Scientist: The target is acyl-coenzyme A thioesterase THEM4 from Desulfarculaceae.

Target sequence: MGVFDAPPLNDDGGCFACGRNNPVGLGMRVGFEDGAAVCRIVLPAHYQGWPGIAHGGVVATLLDEIMAHALIKSGSHGVTTGMEIAYKAPLMLEREVVVLGRVVELKSRLAVTHGEVRQADGDVLLAQATARFLLRKGGQ

Starting minibinder sequence: DERTFTTRERFRVLGRLFLMTTRLIVDPEGDIRIEVEIRDANGRVVNEATFVYDADMTPEERADGEENQRRFMRATMRNIREALQ

Structure prediction before any mutation:
């Protein structure tokens, strides 16, 4: 059973990133501006890694989620099969960040996406990523 | 020698005008990129995507790509209608 045979996805609202039914979730609410998926968010202190700084895994979650939403806007759905993250600067807790995502290209059942996390004040790049998604086939 | 072909088409949704720009880019190896951009009357990007077809794609891979383009257009029309309501 390969990764390409992943079970069907059912949204029960439990997503760690955006799920309405996950009491410990990040609470991401994603919109769309100028062709990109956008989320503005302030991370509370309990998402820390080092003191005052968001855990790198939480940053990865922000990036994965925003790129998945960009894919949905393009009409496709899929699962992440790989992601490369560059951490440029610490994401300070309790400060607003802007998370941006877009689809770079669609080729057969593969999508390549790009994501960024920026400090809202001053528009400073904090992290960026490229990810690959395996697209679900269209149909029923 | 890379060649680029650009077309522009106007269309209406619920009385509002939109511009679709399509760039077809063919490289010397026969790989194709199709860049589609849709703008509203104010010039704001409503949706955009790039579709890639390698010269050696199988018929199934090409069909997947064509379905991606159809899904993109359906999603674009849905997004426009939702935004206008």
């Amino acid at each position: 059973m390969g990764v390409f045979d992943a079970p069907p996805l059912n949204d029960d609202g439990g997503c760690f990133a955006c799920g309405r039914n996950n009491p410990v979730g990040l609470g991401m609410r994603v919109g769309f501006e100028d062709g990109a998926a956008v989320c503005r968010i302030v991370l509370p202190a309990h998402y820390q890694g080092w003191p005052g700084i968001a855990h790198g895994g939480v940053v990865a979650t922000l990036l994965d989620e925003i790129m998945a939403h960009a894919l949905i806007k393009s009409g496709s759905h899929g699962v992440t099969t790989g992601m490369e993250i560059a951490y440029k600067a610490p994401l300070m807790l309790e400060r607003e960040v802007v998370v941006l995502g877009r689809v770079v290209e669609l080729k057969s059942r593969l999508a390549v996406t790009h994501g960024e996390v920026r400090q809202a004040d001053g528009d400073v790049l904090l992290a960026q990523a490229t990810a690959r998604f395996l697209l679900r086939k269209g149909g029923q | 020698d890379e060649r680029t072909f650009t077309t522009r088409e106007r269309f209406r949704v619920l009385g509002r005008l939109f511009l679709m720009t399509t760039r077809l880019i063919v490289d010397p190896e026969g790989d194709i990129r199709i860049e589609v951009e849709i703008r509203d009357a104010n010039g704001r990007v409503v949706n955009e995507a790039t579709f890639v077809y390698d010269a050696d794609m199988t018929p199934e891979e090409r069909a997947d790509g064509e379905e991606n383009q159809r899904r993109f257009m359906r999603a674009t029309m849905r997004n426009i209608r939702e935004a206008l309501q």

All structures and binding outcomes here are computed predictions, and none comes from an experiment.

What happens with N68->L + R71->L, in the binder's helix?

Colleague: The pair is predicted to impair binding severely. In the starting design, our template, N68 hydrogen-bonds to the backbone of target S108, and R71 rests against target G75. The new design has no reliable placement on the target. Leucine's side chain cannot form that hydrogen bond, which may matter, but the two changes cannot be judged separately.

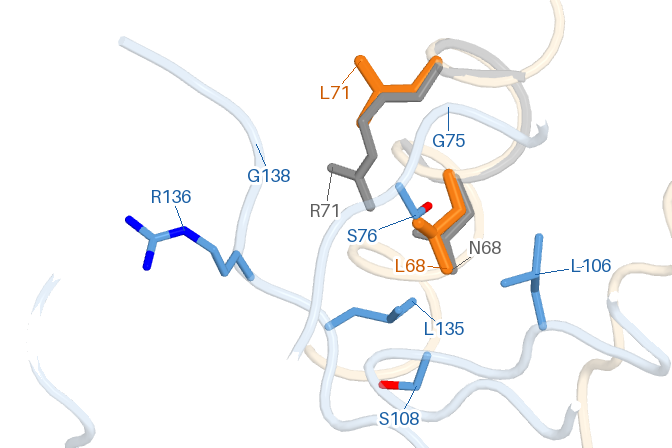
N68->L + R71->L on the template's pose near target G75, L106 and S108, with old side chains gray, new ones orange and target residues blue. In every panel, a dashed line is a polar contact in that particular model; the description keeps to bonds found in a majority of the models.

Scientist: What about N47->S, in the binder's fourth strand?

Colleague: It is predicted to be tolerated, with no real gain, so the template stays. N47 hydrogen-bonds to the backbone of target K73, whereas serine only grazes target G35. Binder V46 also loses its bond to K73. However, binder N79 now bonds to that residue's backbone, and binder R44 gains a salt bridge with target D34, which may compensate.

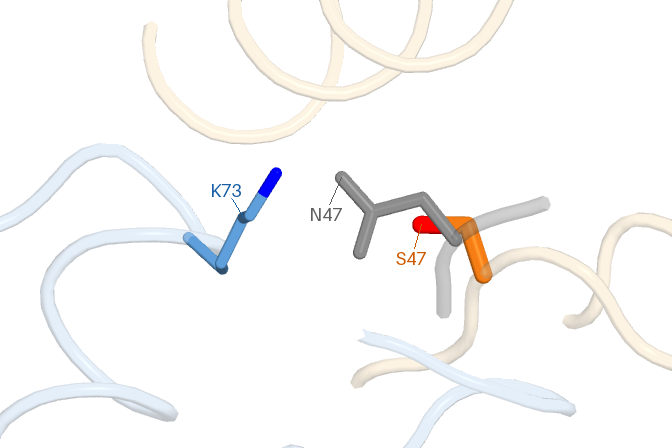
N47->S beside target K73.

Scientist: And R33->E + E60->I + R71->N + N79->D, across the third strand and helix?

Colleague: That design is predicted to bind far more weakly. In the template, binder R33 and E60 form salt bridges with target E105 and K137, respectively. Reversing one charge and removing the other plausibly breaks both pairings. No dependable complex emerges, though, and the other changes could contribute.

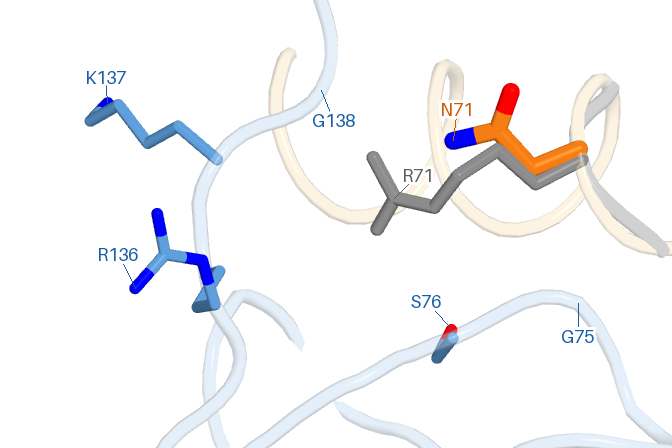
R71->N on the template's pose, near target G75, K137 and G138.

Scientist: How does R12->T + L17->P + N42->S + N68->L fare?

Colleague: It underperforms badly in silico, and its position on the target is uncertain. Of these binder residues, only N68 has a steady target contact, its bond to the S108 backbone. Leucine gives that up, while proline at 17 may distort the binder's second strand because it lacks a backbone hydrogen-bond donor.

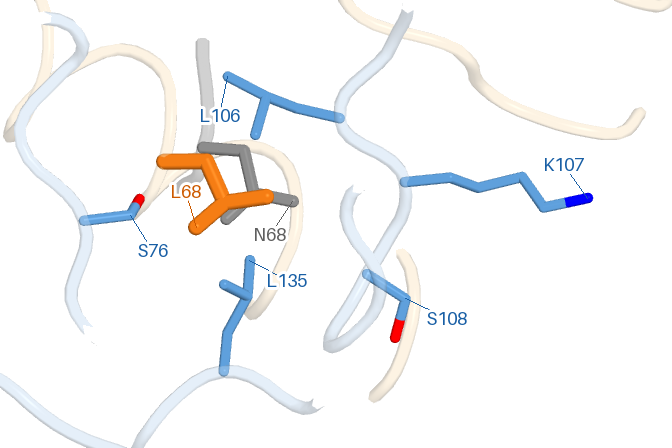
N68->L near target L106, K107 and S108.

Scientist: What does V46->T + A49->G do to the fourth strand?

Colleague: It is predicted to be very damaging. Template V46 makes a backbone hydrogen bond to target K73, and A49 brushes target L106. Threonine keeps the same backbone, so these contacts offer little explanation, and the new complex is too uncertain to read. Flexible glycine might loosen the strand.

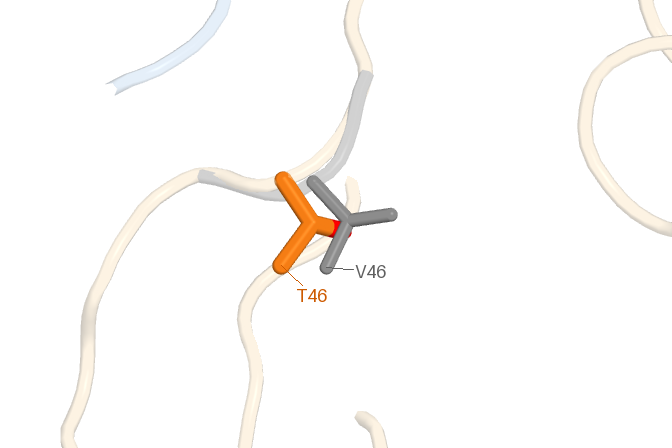
V46->T on the template's pose, with no target residue close enough to draw.

Scientist: And V45->H + N68->Y, in a loop and the helix?

Colleague: Binding is predicted to be much weaker, with no convincing docked arrangement. Template V45 lies against target D34 and G35, pairing its backbone with G35, while N68 bonds to target S108. Bulky rings may fit poorly at either site.

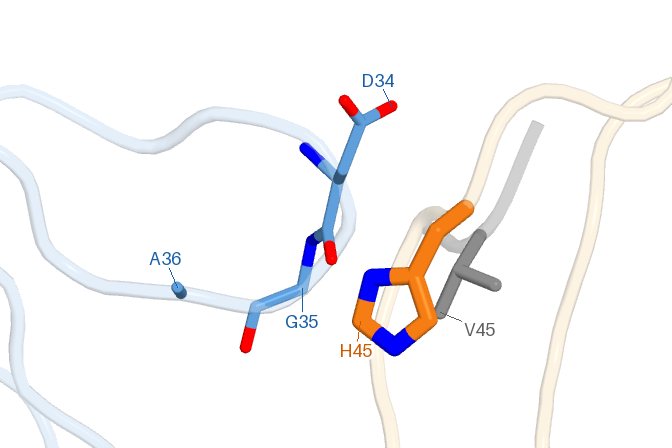
V45->H on the template's pose, beside target D34, G35 and A36.

Scientist: What comes of A49->I + N79->P?

Colleague: Together they are predicted to impair binding greatly. Binder A49 and N79 make only glancing contact with target L106 and K73, respectively, and their replacements cannot be placed reliably. Proline tends to break helices, making it a likely culprit, although this design does not isolate it.

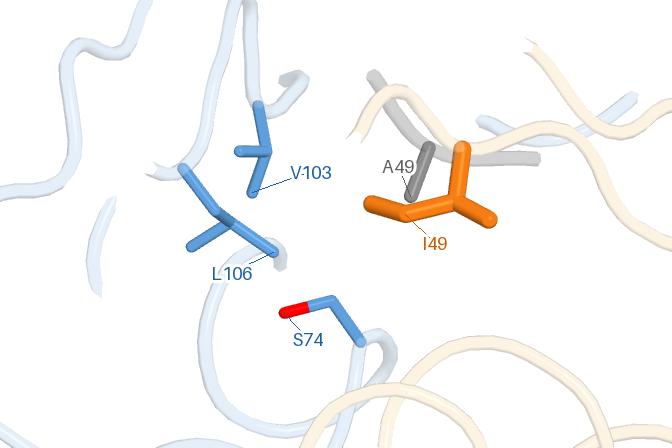
A49->I on the template's pose, near target S74, V103 and L106.

Scientist: How about D40->N + A49->V, in the third and fourth strands?

Colleague: This design is predicted to bind more tightly and becomes the template. Binder position 40 has no steady target contact either way, while position 49 shifts its light contact from target L106 to V103 and V104. Binder V46 gives up its bond to target K73 and takes over from V45 against target D34 and G35, and binder R44 gains a salt bridge with D34. Valine suits strands and may help this one settle, but neither change can take sole credit.

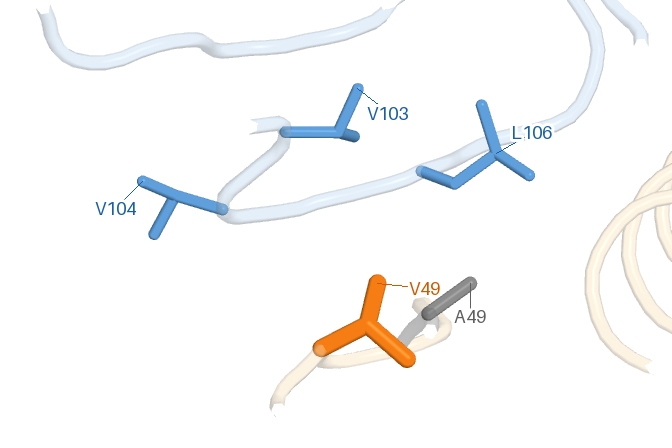
A49->V near target V103, V104 and L106.

Scientist: What about A83->Q, near the end of the helix?

Colleague: It is predicted to improve binding and is carried into the template. Alanine makes no steady contact, but glutamine lies against target E33 and hydrogen-bonds to both the backbone and side chain of target D34. Its length and neutral amide seem well suited to this acidic patch. Elsewhere, binder N47 settles against target G35, and binder R71 leaves target G75.

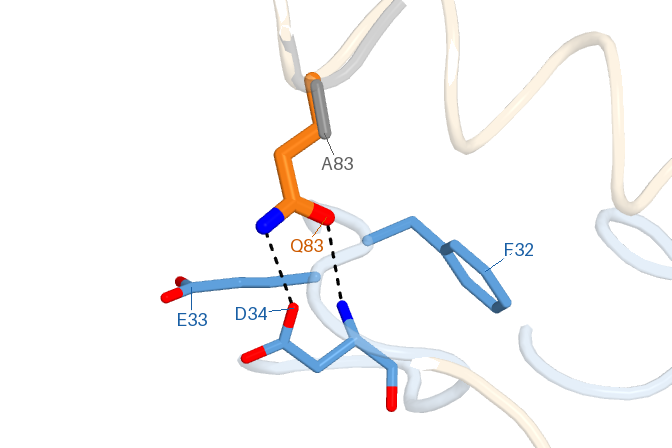
A83->Q beside target F32, E33 and D34.

Scientist: And V52->F + Q83->Y, in the fourth strand and helix?

Colleague: That design underperforms the template by a wide margin in silico. Like valine, binder F52 contacts target E105 and K107 and pairs its backbone with target L106. Binder Y83 still meets target E33 but loses the hydrogen bonds to D34. That suggests tyrosine is costly, though a penalty from the larger F52 remains possible.

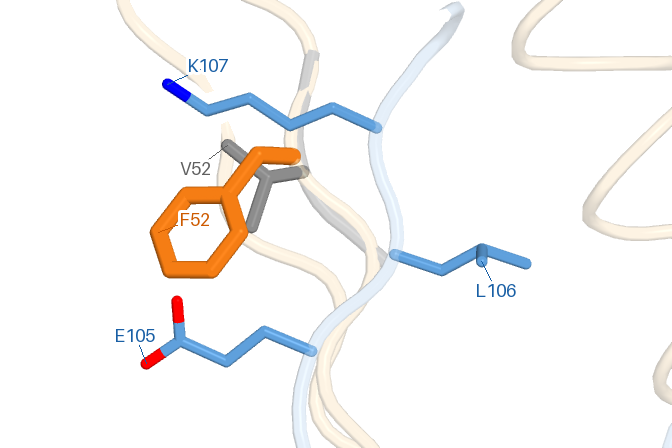
V52->F beside target E105, L106 and K107.

Scientist: What does Q69->E do in the helix?

Colleague: It is predicted to leave binding about the same and is not kept. Binder Q69 only skims target L106, and glutamate has no steady contact. Small gains and losses elsewhere appear to cancel, suggesting a peripheral position.

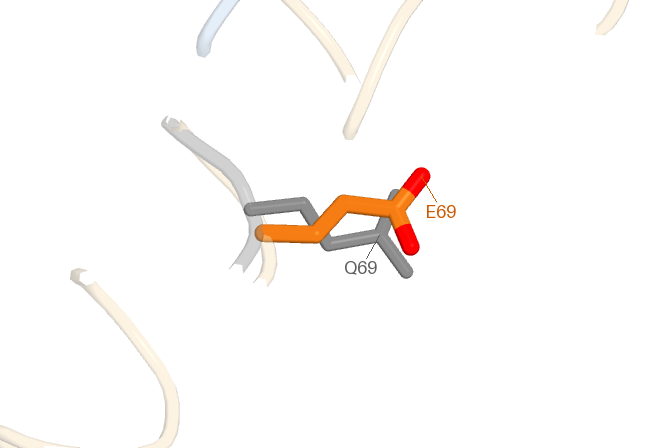
Q69->E, with no target residue close enough to draw.

Scientist: And F72->W, a turn further along?

Colleague: Tryptophan is predicted to be tolerated without benefit, so the template keeps F72. Phenylalanine touches target S74, V103 and L106, while tryptophan retains only L106. Binder V49 gains contact with L106, perhaps making up some of the lost hydrophobic packing.

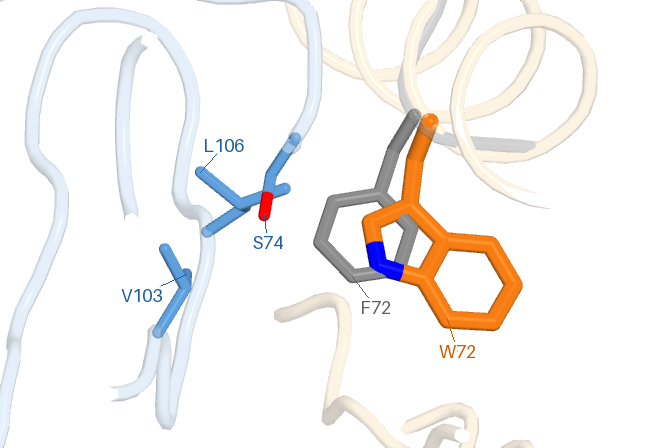
F72->W near target S74, V103 and L106.

Scientist: How does V46->A + V49->I + E61->D + Q83->E compare?

Colleague: It roughly matches the template in silico and is not adopted. Binder A46 keeps the backbone bond to target G35, I49 sits more fully against target V103, V104 and E105, and D61 stays marginal. Binder E83 retains the bond to target D34's backbone but brings like charges together. Better strand packing and a new salt bridge from binder D64 to target K137 may offset that repulsion. Isoleucine's fit here also strengthens the suspicion about the earlier N79->P.

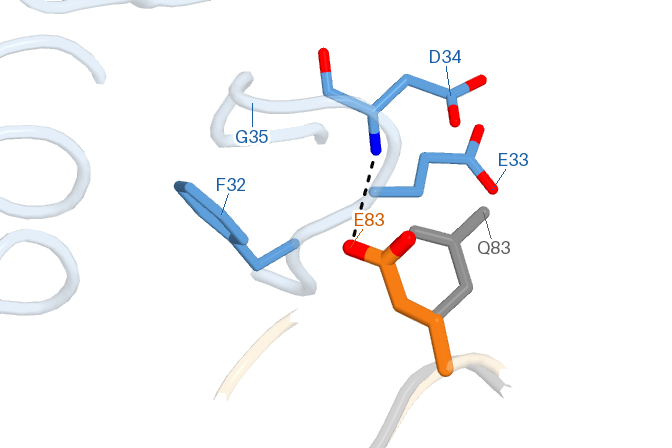
Q83->E near target E33, D34 and G35.

Scientist: What happens with V45->A + R71->K + A75->V + Q83->Y?

Colleague: The combination is predicted to be highly damaging, leaving no trustworthy complex. Template R71 now hydrogen-bonds to the backbone of target G138, A75 sits against target S74, and Q83 bonds to target D34, while V45 is peripheral. Disturbing several helix contacts at once may be too much.

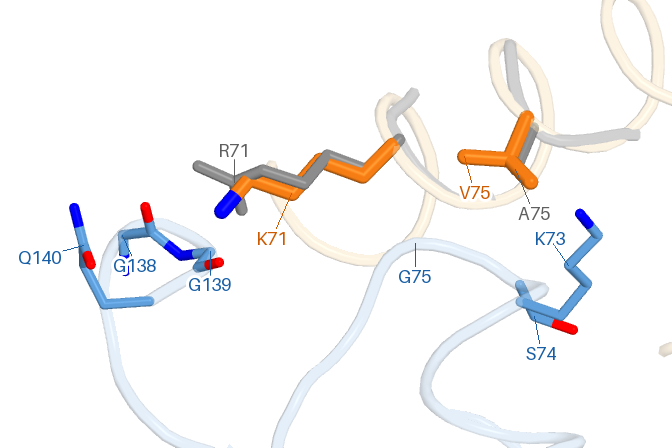
R71->K + A75->V on the template's pose, near target S74, G75, G138 and G139.

Scientist: What about M77->K, also in the helix?

Colleague: It is predicted to be neutral, and the template stands. Neither side chain steadily touches the target, and the contacts that shift elsewhere seem to balance out.

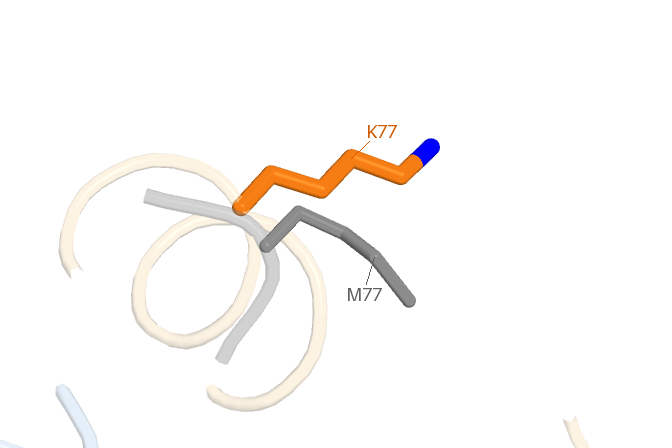
M77->K, with no target residue close enough to draw.

Scientist: And F5->T + R10->P + L24->K + M77->K, spanning the first two strands and helix?

Colleague: This set is predicted to be advantageous and becomes the template. None of these positions has a steady target contact before or after, so the contacts do not explain the gain. An effect on the binder's own fold is conceivable. Since M77->K alone is neutral, the other changes or the combination probably matter.

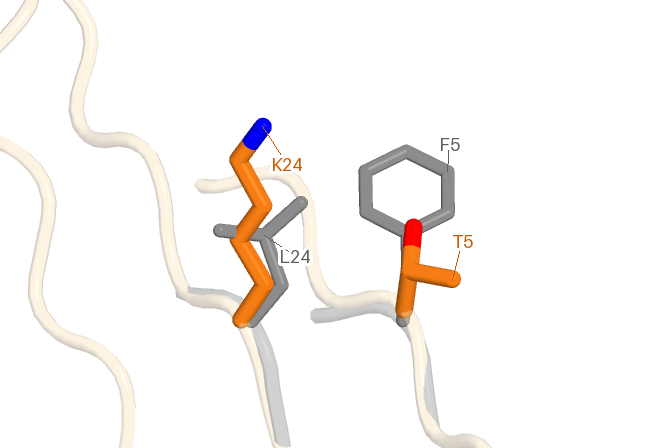
F5->T + L24->K, with no target residue close enough to draw.

Scientist: How does D54->N + A75->N fare, in a loop and the helix?

Colleague: It is predicted to bind more weakly and is set aside. Binder D54 forms a salt bridge with target K107, which neutral asparagine hardly contacts. Binder N75 still rests against target S74, as alanine does. The lost charge pair is the likelier cause, although it is not isolated.

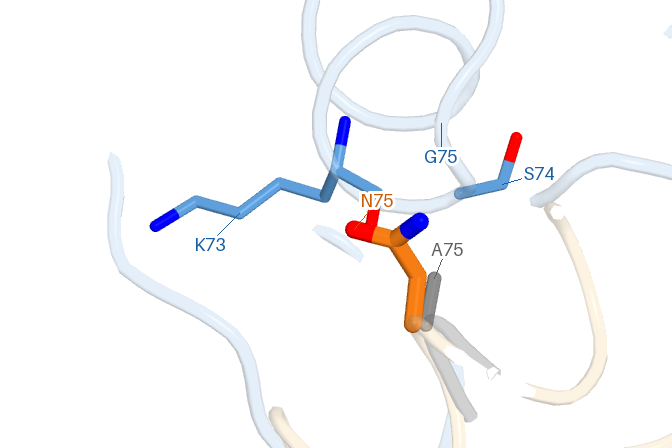
A75->N beside target K73, S74 and G75.

Scientist: Which design is best overall?

Colleague: The one carrying F5->T + R10->P + L24->K + D40->N + A49->V + M77->K + A83->Q. It far outperforms the start in silico, and its interface is modelled with confidence.

Its sequence: DERTTTTREPFRVLGRLFLMTTRKIVDPEGDIRIEVEIRNANGRVVNEVTFVYDADMTPEERADGEENQRRFMRATKRNIREQLQ

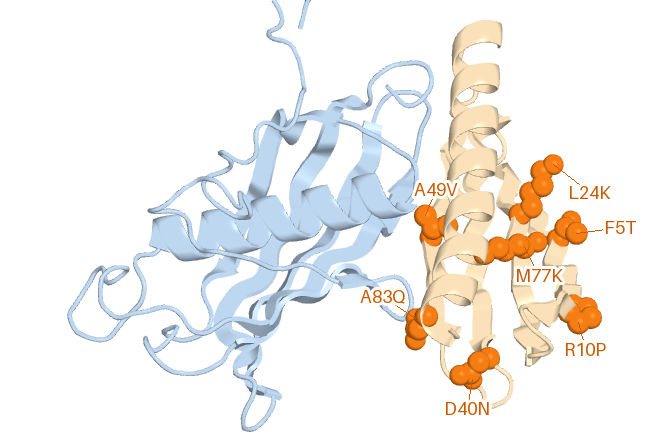
The whole final complex, with the target pale blue, the binder pale orange and side chains that differ from the start as orange spheres.

Scientist: So what does this target want from a binder?

Colleague: The predictions favor a strand paired with the target's own, through backbone bonds from binder T50 and V52 to the target's V104 to L106 stretch. Hydrophobic side chains surround it: binder F51 and F72 cover target L106, and valine or isoleucine fits at binder position 49. Complementary charges lie around this core, with binder R33, R44, D54 and E82 meeting target E105, D34, K107 and K73, respectively.

Along the helix, they favor polar side chains that reach the target's backbone: binder N68 to target K107 and S108, R71 to target G138, and N79 to target K73. Glutamine at binder position 83, bonding to target D34, is the only gain traced to a single change.

They disfavor designs that remove or reverse the charges at binder 33 and 54, replace N68 or R71, put tyrosine at 83, or introduce glycine at 49 or proline at 17 or 79. Those warnings all come from combined changes, so each is an inference, and position matters: the best design itself carries a proline at 10.